# Designing a minibinder against a cyanobacterial I42 protein

The target is a protease inhibitor I42 family protein from Cyanophyceae.

Target sequence: MSEITLTQADNGRTIDIWVGDRLDVNLRENPTTGFQWGIDQNNDEVLRVEGAEYISPTTSPIGGAGQRTFTFIGQQSGTAELRLKLWREWQGESSVVERFTVTIQVHD

Starting binder: DEISIEEALLIMFYFLTYGEKFSEEEFKKEYEIFYKFYKNNPEKLLKQFKDWKIALEELIKNSDGGEDGELKEEVLKLLNKVLKINQ

Folding the sequences together gives this model.
């Protein structure tokens, strides 16, 4: 099992992982504005969601908001187009202010 | 004084949308959407209060104080009460 970490800089990329690999996606977020990252689209058969935890910027005193860390596991071979969106969920799609998209190719 | 879940959601909504400059009618409309969403999704509400608490605690640590700092402290006290009731 390997651990792969993505950030906003990886937006638009294609990433290769293996079945059993852990994929973390770290995205900037400030929940006190009501805006939080959510999953817009994923292939749950190929890429399984393990969690979505908010992490404060405790060790980054300069310029940093916290981050949302989504954790996925490569579940079976195939391709997942992973789309995430920054929104106020109660306001719906019209509230989306940022998107993150990567293509995950899972190998066995 | 005791605070209901409904009052907590109203105060939280006001805090989250502080800079939106809603008219009275817009605020009422948008709050009804917010309230109904969390009323219908109570598991999401609990997770949301936990995330708001973590984020607010960090903002308070980095605050210069003043009026905004006092509001953040009061909102944090609110979140702690809500989380204690629902645990």
């Amino acid at each position: 099992m390997s651990e792969i970490t993505l950030t906003q800089a990886d937006n638009g990329r294609t990433i290769d992982i293996w079945v059993g690999d852990r994929l973390d996606v770290n995205l900037r977020e400030n929940p006190t504005t009501g805006f939080q990252w959510g999953i817009d689209q994923n292939n749950d058969e190929v890429l399984r969601v393990e969690g979505a935890e908010y992490i404060s910027p405790t060790t980054s005193p300069i310029g940093g908001a916290g981050q949302r860390t989504f954790t996925f596991i490569g579940q079976q071979s195939g391709t997942a187009e992973l789309r995430l969106k920054l929104w106020r969920e109660w306001q719906g799609e019209s509230s989306v202010v940022e998107r993150f998209t990567v293509t995950i190719q899972v190998h066995d | 004084d005791e605070i209901s879940i409904e009052e907590a959601l109203l105060i939280m909504f006001y805090f989250l949308t502080y800079g939106e400059k809603f008219s009275e009618e817009e605020f009422k409309k948008e709050y009804e959407i917010f309230y109904k969403f969390y009323k219908n999704n109570p598991e999401k509400l609990l997770k949301q209060f936990k995330d708001w608490k973590i984020a607010l605690e960090e903002l308070i640590k980095n605050s210069d104080g003043g009026e905004d700092g006092e509001l953040k402290e009061e909102v944090l006290k609110l979140l702690n009460k809500v989380l204690k009731i629902n645990q």

None of these binders has been made or assayed, so all structures and binding effects are predictions.

## 1. What do Q48V/E58A do on the binder's third helix?

The pair is predicted to be neutral, and the starting binder remains the working design. Valine cannot make Gln48's hydrogen bond to target Gln36, while Ala58 keeps contact with target Pro57 but loses Thr58. Both lost contacts appear dispensable here.

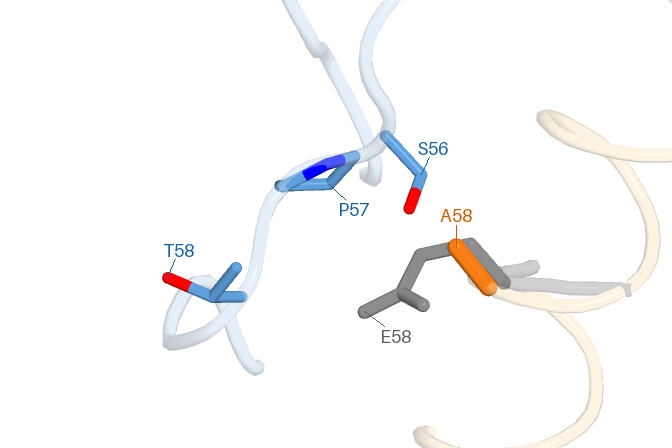
E58A beside target Ser56, Pro57 and Thr58, with the old side chain gray, the new one orange and target residues blue. The close-ups each come from a single predicted structure, whose polar contacts are dashed; the description keeps to bonds found in a majority of the models.

## 2. How does E20Y fare in a binder loop?

It ranks lower and is dropped. Binder Glu20 forms a salt bridge with target Arg88, whereas tyrosine offers only a hydrogen bond. The arginine probably favors a negatively charged partner.

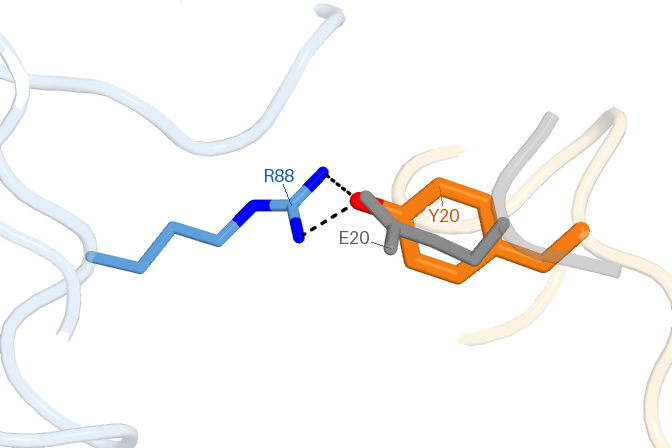
E20Y beside target Arg88.

## 3. Does F15M, on the first helix, make a difference?

The mutant ranks about level, so Phe15 stays. Either side chain only grazes target Thr32. Elsewhere, binder Leu16 gains contact with target Gly34, while binder Trp52 loses its packing and hydrogen bond with target Pro31.

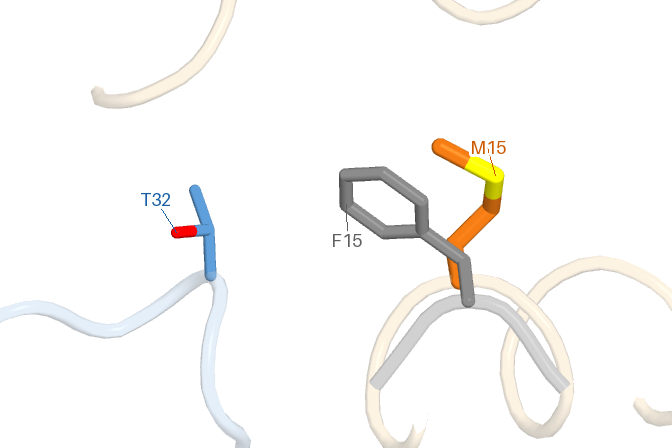
F15M near target Thr32.

## 4. What follows from I33M/A55E, on the second and third helices?

This mutant is predicted to be strongly deleterious. Position 33 stays at the fringe of target Trp90. Binder Ala55 rests against target Pro31 and Tyr54; glutamate adds contact with Thr32 and a hydrogen bond to Tyr54, but binder Leu59 leaves Thr32. Placing a larger, charged group in this snug site may be costly, though neither mutation is tested alone.

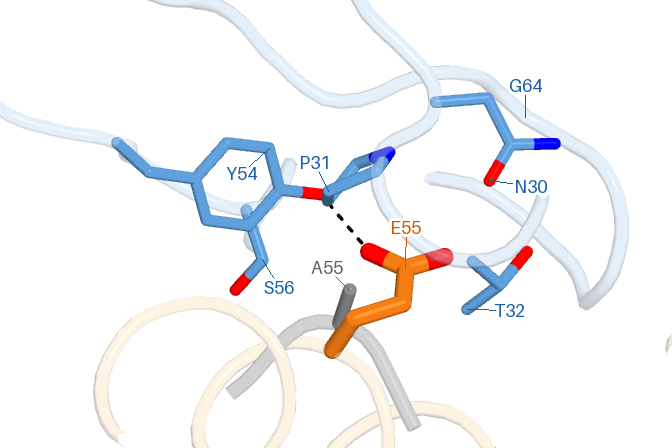
A55E among target Pro31, Thr32 and Tyr54.

## 5. What does an added hydroxyl do in the second-helix mutant F37Y?

Its predicted effect is neutral, and Phe37 is retained. Both rings lie against target Glu89 and Trp90. Tyrosine adds a hydrogen bond to Glu89, which may merely replace one to water.

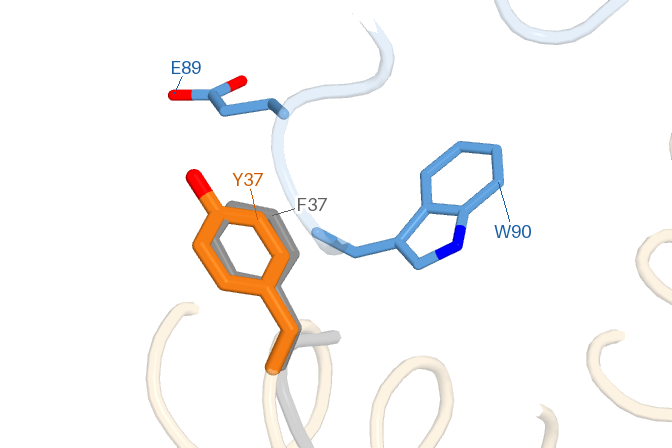
F37Y with target Glu89 and Trp90.

## 6. How do L16M/N62Y, on the first and third helices, compare?

The mutant ranks higher and becomes the working design. Binder Leu16 lies against target Thr32, whereas the longer, flexible methionine reaches Thr33, Gly34 and Trp90, and its backbone keeps a hydrogen bond to target Arg88. Binder Asn62 has no lasting contact, and Tyr62 only brushes target Pro57. The gain comes despite binder Trp52 losing its hold on target Pro31. Met16 has the richer contacts, but the two contributions cannot be separated.

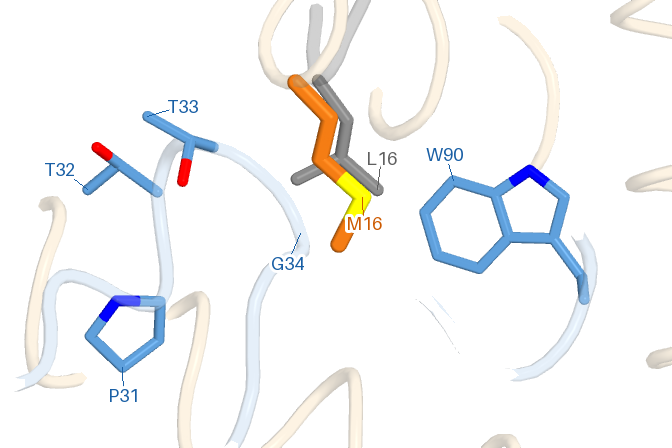
L16M near target Thr32, Thr33, Gly34 and Trp90.

## 7. What happens with F34I/D51N, on the second and third helices?

The pair ranks far lower. Binder Asp51 forms a salt bridge with target Arg68, hydrogen-bonds to Gln36 and sits against Pro31 and Tyr54; uncharged asparagine only skims these residues. Ile34 still meets target Trp90, but binder Met16 loses target Thr33 and Gly34. The missing charge is a plausible cause, although the missing aromatic ring may also matter.

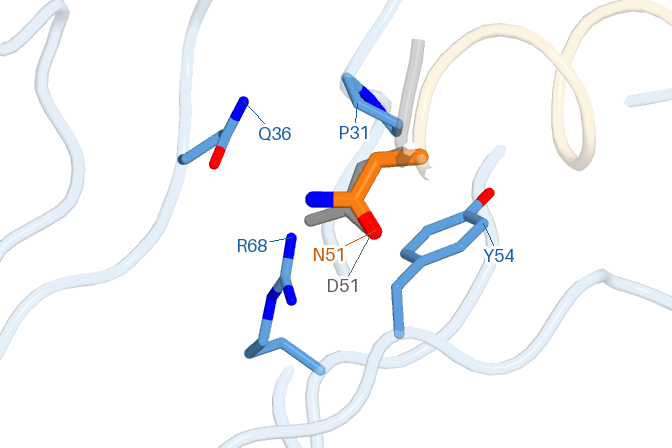
D51N with target Pro31, Gln36, Tyr54 and Arg68.

## 8. How does the third helix respond to K47W/Q48T?

The change is predicted to be deleterious. Tryptophan removes Lys47's positive charge from beside target Arg68 and settles against Pro31 and Gln36, while Thr48 loses glutamine's faint contacts. Binder Asp51 also loses its hydrogen bond to target Gln36, and binder Ile33 its contact with target Trp90. These losses may outweigh any relief from repulsion.

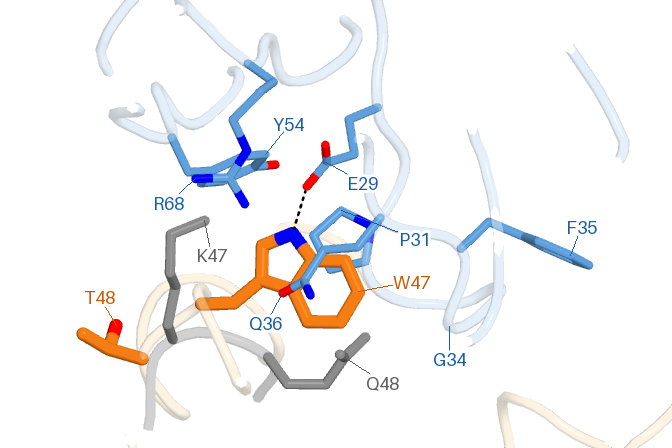
K47W/Q48T near target Pro31, Gln36 and Arg68, with the old binder overlaid on the new pose.

## 9. What about Q48M alone, on the same helix?

This mutation is predicted to be beneficial and joins the working design. Gln48 lightly brushes target Pro31, Gly34, Gln36 and Trp90, and methionine brushes only Gln36, so its own contacts do not explain the gain. The effect may be indirect: binder Trp52 regains its hydrogen bond to the backbone of target Pro31, and binder Ile54 meets target Ser56.

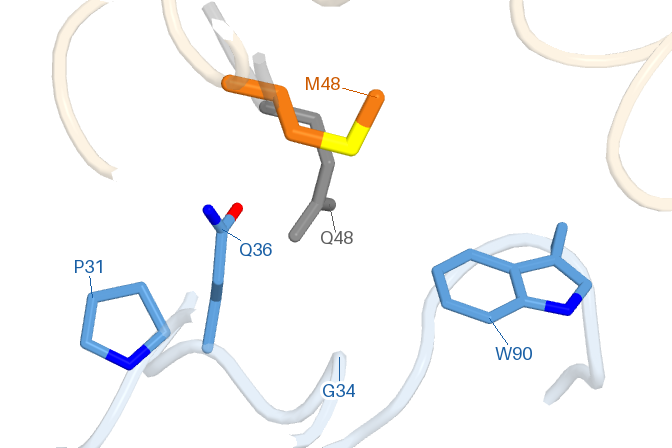
Q48M near target Pro31, Gly34, Gln36 and Trp90.

## 10. Does exchanging positive side chains with K44R matter?

The ranking hardly moves, and Lys44 stays on the third helix. Both residues form a salt bridge with target Glu89. Arginine adds a hydrogen bond to target Gln36, and binder Tyr38 engages Glu89, but binder Asp51 loses its own bond to Gln36. The gains and loss may cancel.

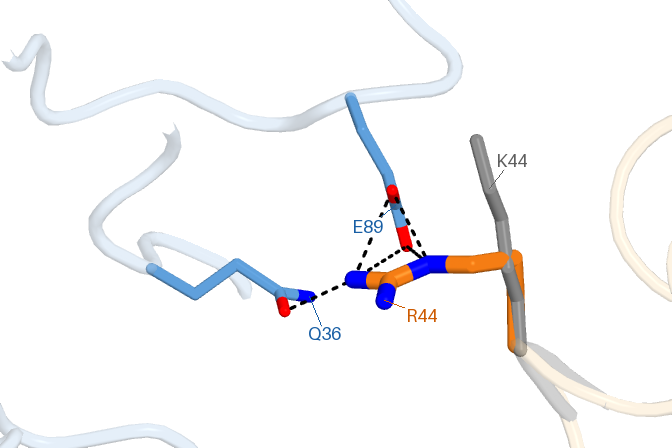
K44R with target Gln36 and Glu89.

## 11. What do the aromatic substitutions A55F/E58Y do on the third helix?

Together they rank lower. Phe55 extends alanine's contacts with target Pro31 and Tyr54 to Asn30, Thr32, Pro57 and Ala65. Tyr58 keeps target Pro57 but trades Ser56 and Thr58 for a hydrogen bond to the Thr59 backbone. Touching more of the target need not mean fitting it better.

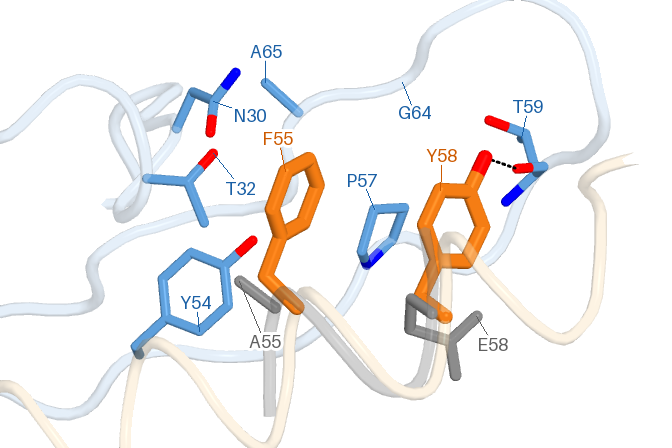
A55F/E58Y near target Thr32, Tyr54, Pro57 and Thr59.

## 12. And the third-helix combination W52L/A55F?

The prediction is deleterious. Leu52 still lies against target Pro31 and Thr32 but lacks the ring NH that lets tryptophan bond to the Pro31 backbone. Phe55 again spreads beyond alanine's footprint. Meanwhile, binder Asp51 loses target Pro31 and Gln36, and binder Met16 loses target Trp90, suggesting a disturbance beyond the mutated sites.

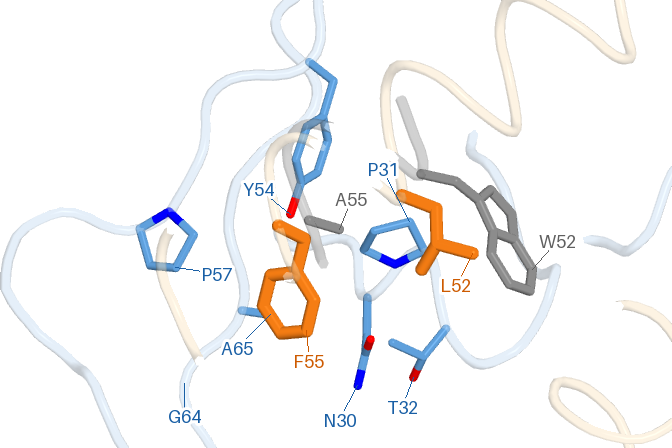
W52L/A55F near target Pro31, Thr32, Tyr54 and Pro57.

## 13. Where does T17Q/Y38S, on the first and second helices, rank?

It ranks much lower than the working design. Position 17 grazes target Arg88 either way, but small, polar serine loses Tyr38's packing against target Trp90. The backbone of binder Met16 also loses its bond to Arg88. Either loss could matter, and a new contact between binder Met48 and Trp90 apparently cannot compensate.

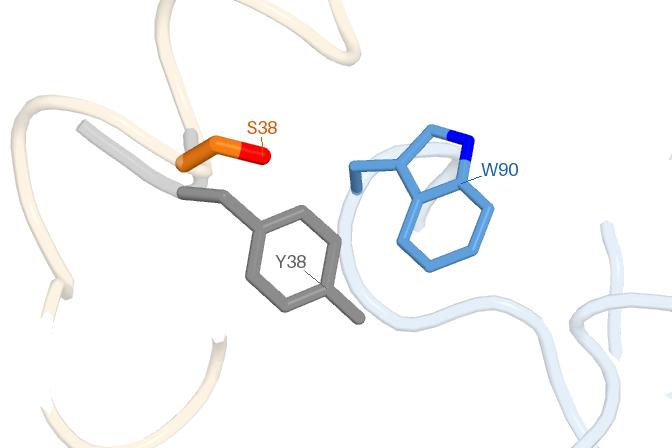
Y38S near target Trp90.

## 14. What comes of altering third-helix charges with K47E/E58L?

The mutant is predicted to be highly deleterious. Although close to target Arg68, binder Lys47 now hydrogen-bonds to the backbone of target Ala52; glutamate makes no lasting contact. Leu58 gives up target Ser56, Pro57 and Thr58 and only skims Ile62. The binder shifts, and its Ile54 loses target Tyr54 and Ser56. Because the mutant containing E58A is neutral, losing Glu58 is probably not the whole explanation.

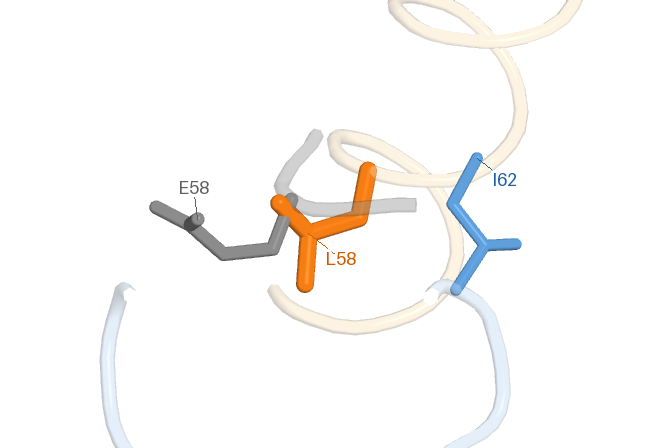
E58L near target Ile62, with the old binder overlaid on the new pose.

## 15. What does A55F do by itself?

Alone, it ranks far lower. Phenylalanine contacts target Thr32 in place of alanine's partners, Pro31 and Tyr54, and binder Asp51 also loses Pro31. Every mutant that enlarges position 55 ranks lower, suggesting that the third helix needs a small residue here to sit close to the target.

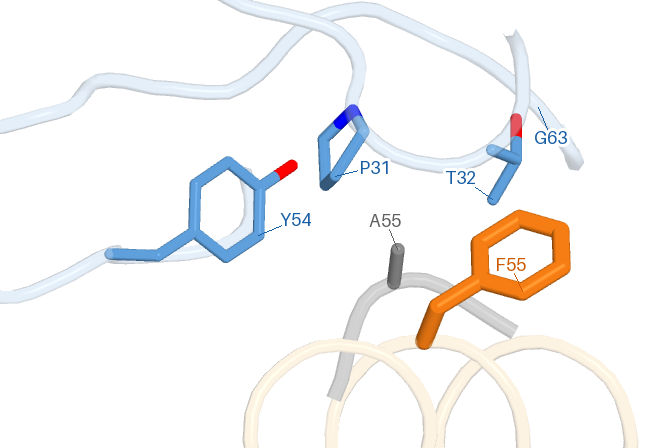
A55F near target Pro31, Thr32, Tyr54 and Gly63.

## 16. How does E30H play out on the second helix?

It is predicted to be deleterious. Glutamate and histidine both make only glancing contact with target Gln91, so the contacts leave this result unexplained.

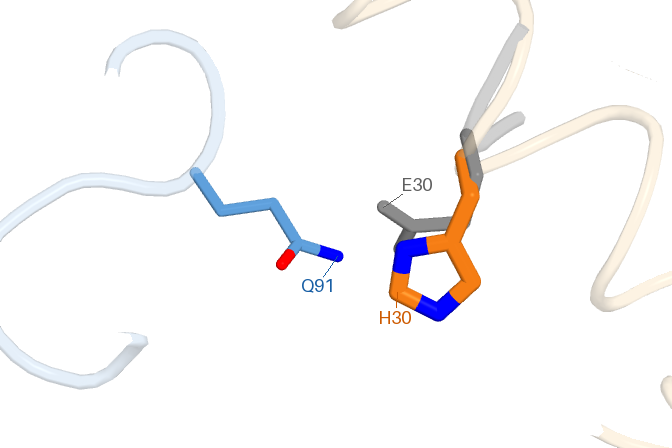
E30H beside target Gln91.

## 17. What is the effect of F34V/I54F, on the second and third helices?

This mutant ranks much lower. Val34 still meets target Trp90, and Phe54 keeps isoleucine's partners, target Tyr54 and Ser56, while binder Lys44 loses packing against target Glu89. The contacts explain little, but both mutants that replace Phe34 fall sharply. Its ring may matter, although each carries another mutation.

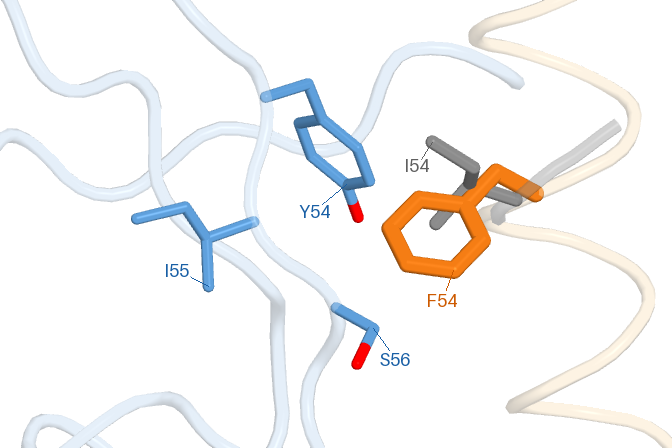
I54F beside target Tyr54, Ile55 and Ser56.

## The resulting design and what the target favors

The best design carries L16M/Q48M/N62Y and ranks far higher than the start, with a confidently predicted interface.

Final binder: DEISIEEALLIMFYFMTYGEKFSEEEFKKEYEIFYKFYKNNPEKLLKMFKDWKIALEELIKYSDGGEDGELKEEVLKLLNKVLKINQ

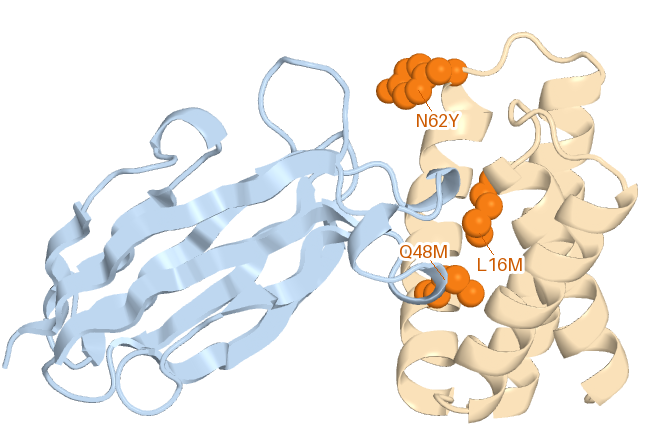
The final complex, with the target pale blue, the binder pale orange and the L16M/Q48M/N62Y side chains as orange spheres.

The predictions favor a hydrophobic, largely aromatic cradle for target Trp90, formed by binder Met16, Ile33, Phe34, Phe37 and Tyr38. They also favor complementary charges: binder Glu20 against target Arg88, binder Asp51 against target Arg68, and lysine or arginine at binder position 44 against target Glu89. Of these, only Glu20's charge is removed in isolation.

Along the third helix, the modelled fit favors a small Ala55 against target Pro31 and Tyr54, flanked by binder Trp52 and Ile54. Methionine is preferred at position 48, perhaps for its effect on nearby residues, while Met16 and Tyr62 are supported only as a pair.

The predictions argue most directly against bulk at binder position 55, tyrosine at 20 and histidine at 30. Paired mutations also caution against shrinking the rings at 34 and 38, neutralizing Asp51 or replacing Lys47.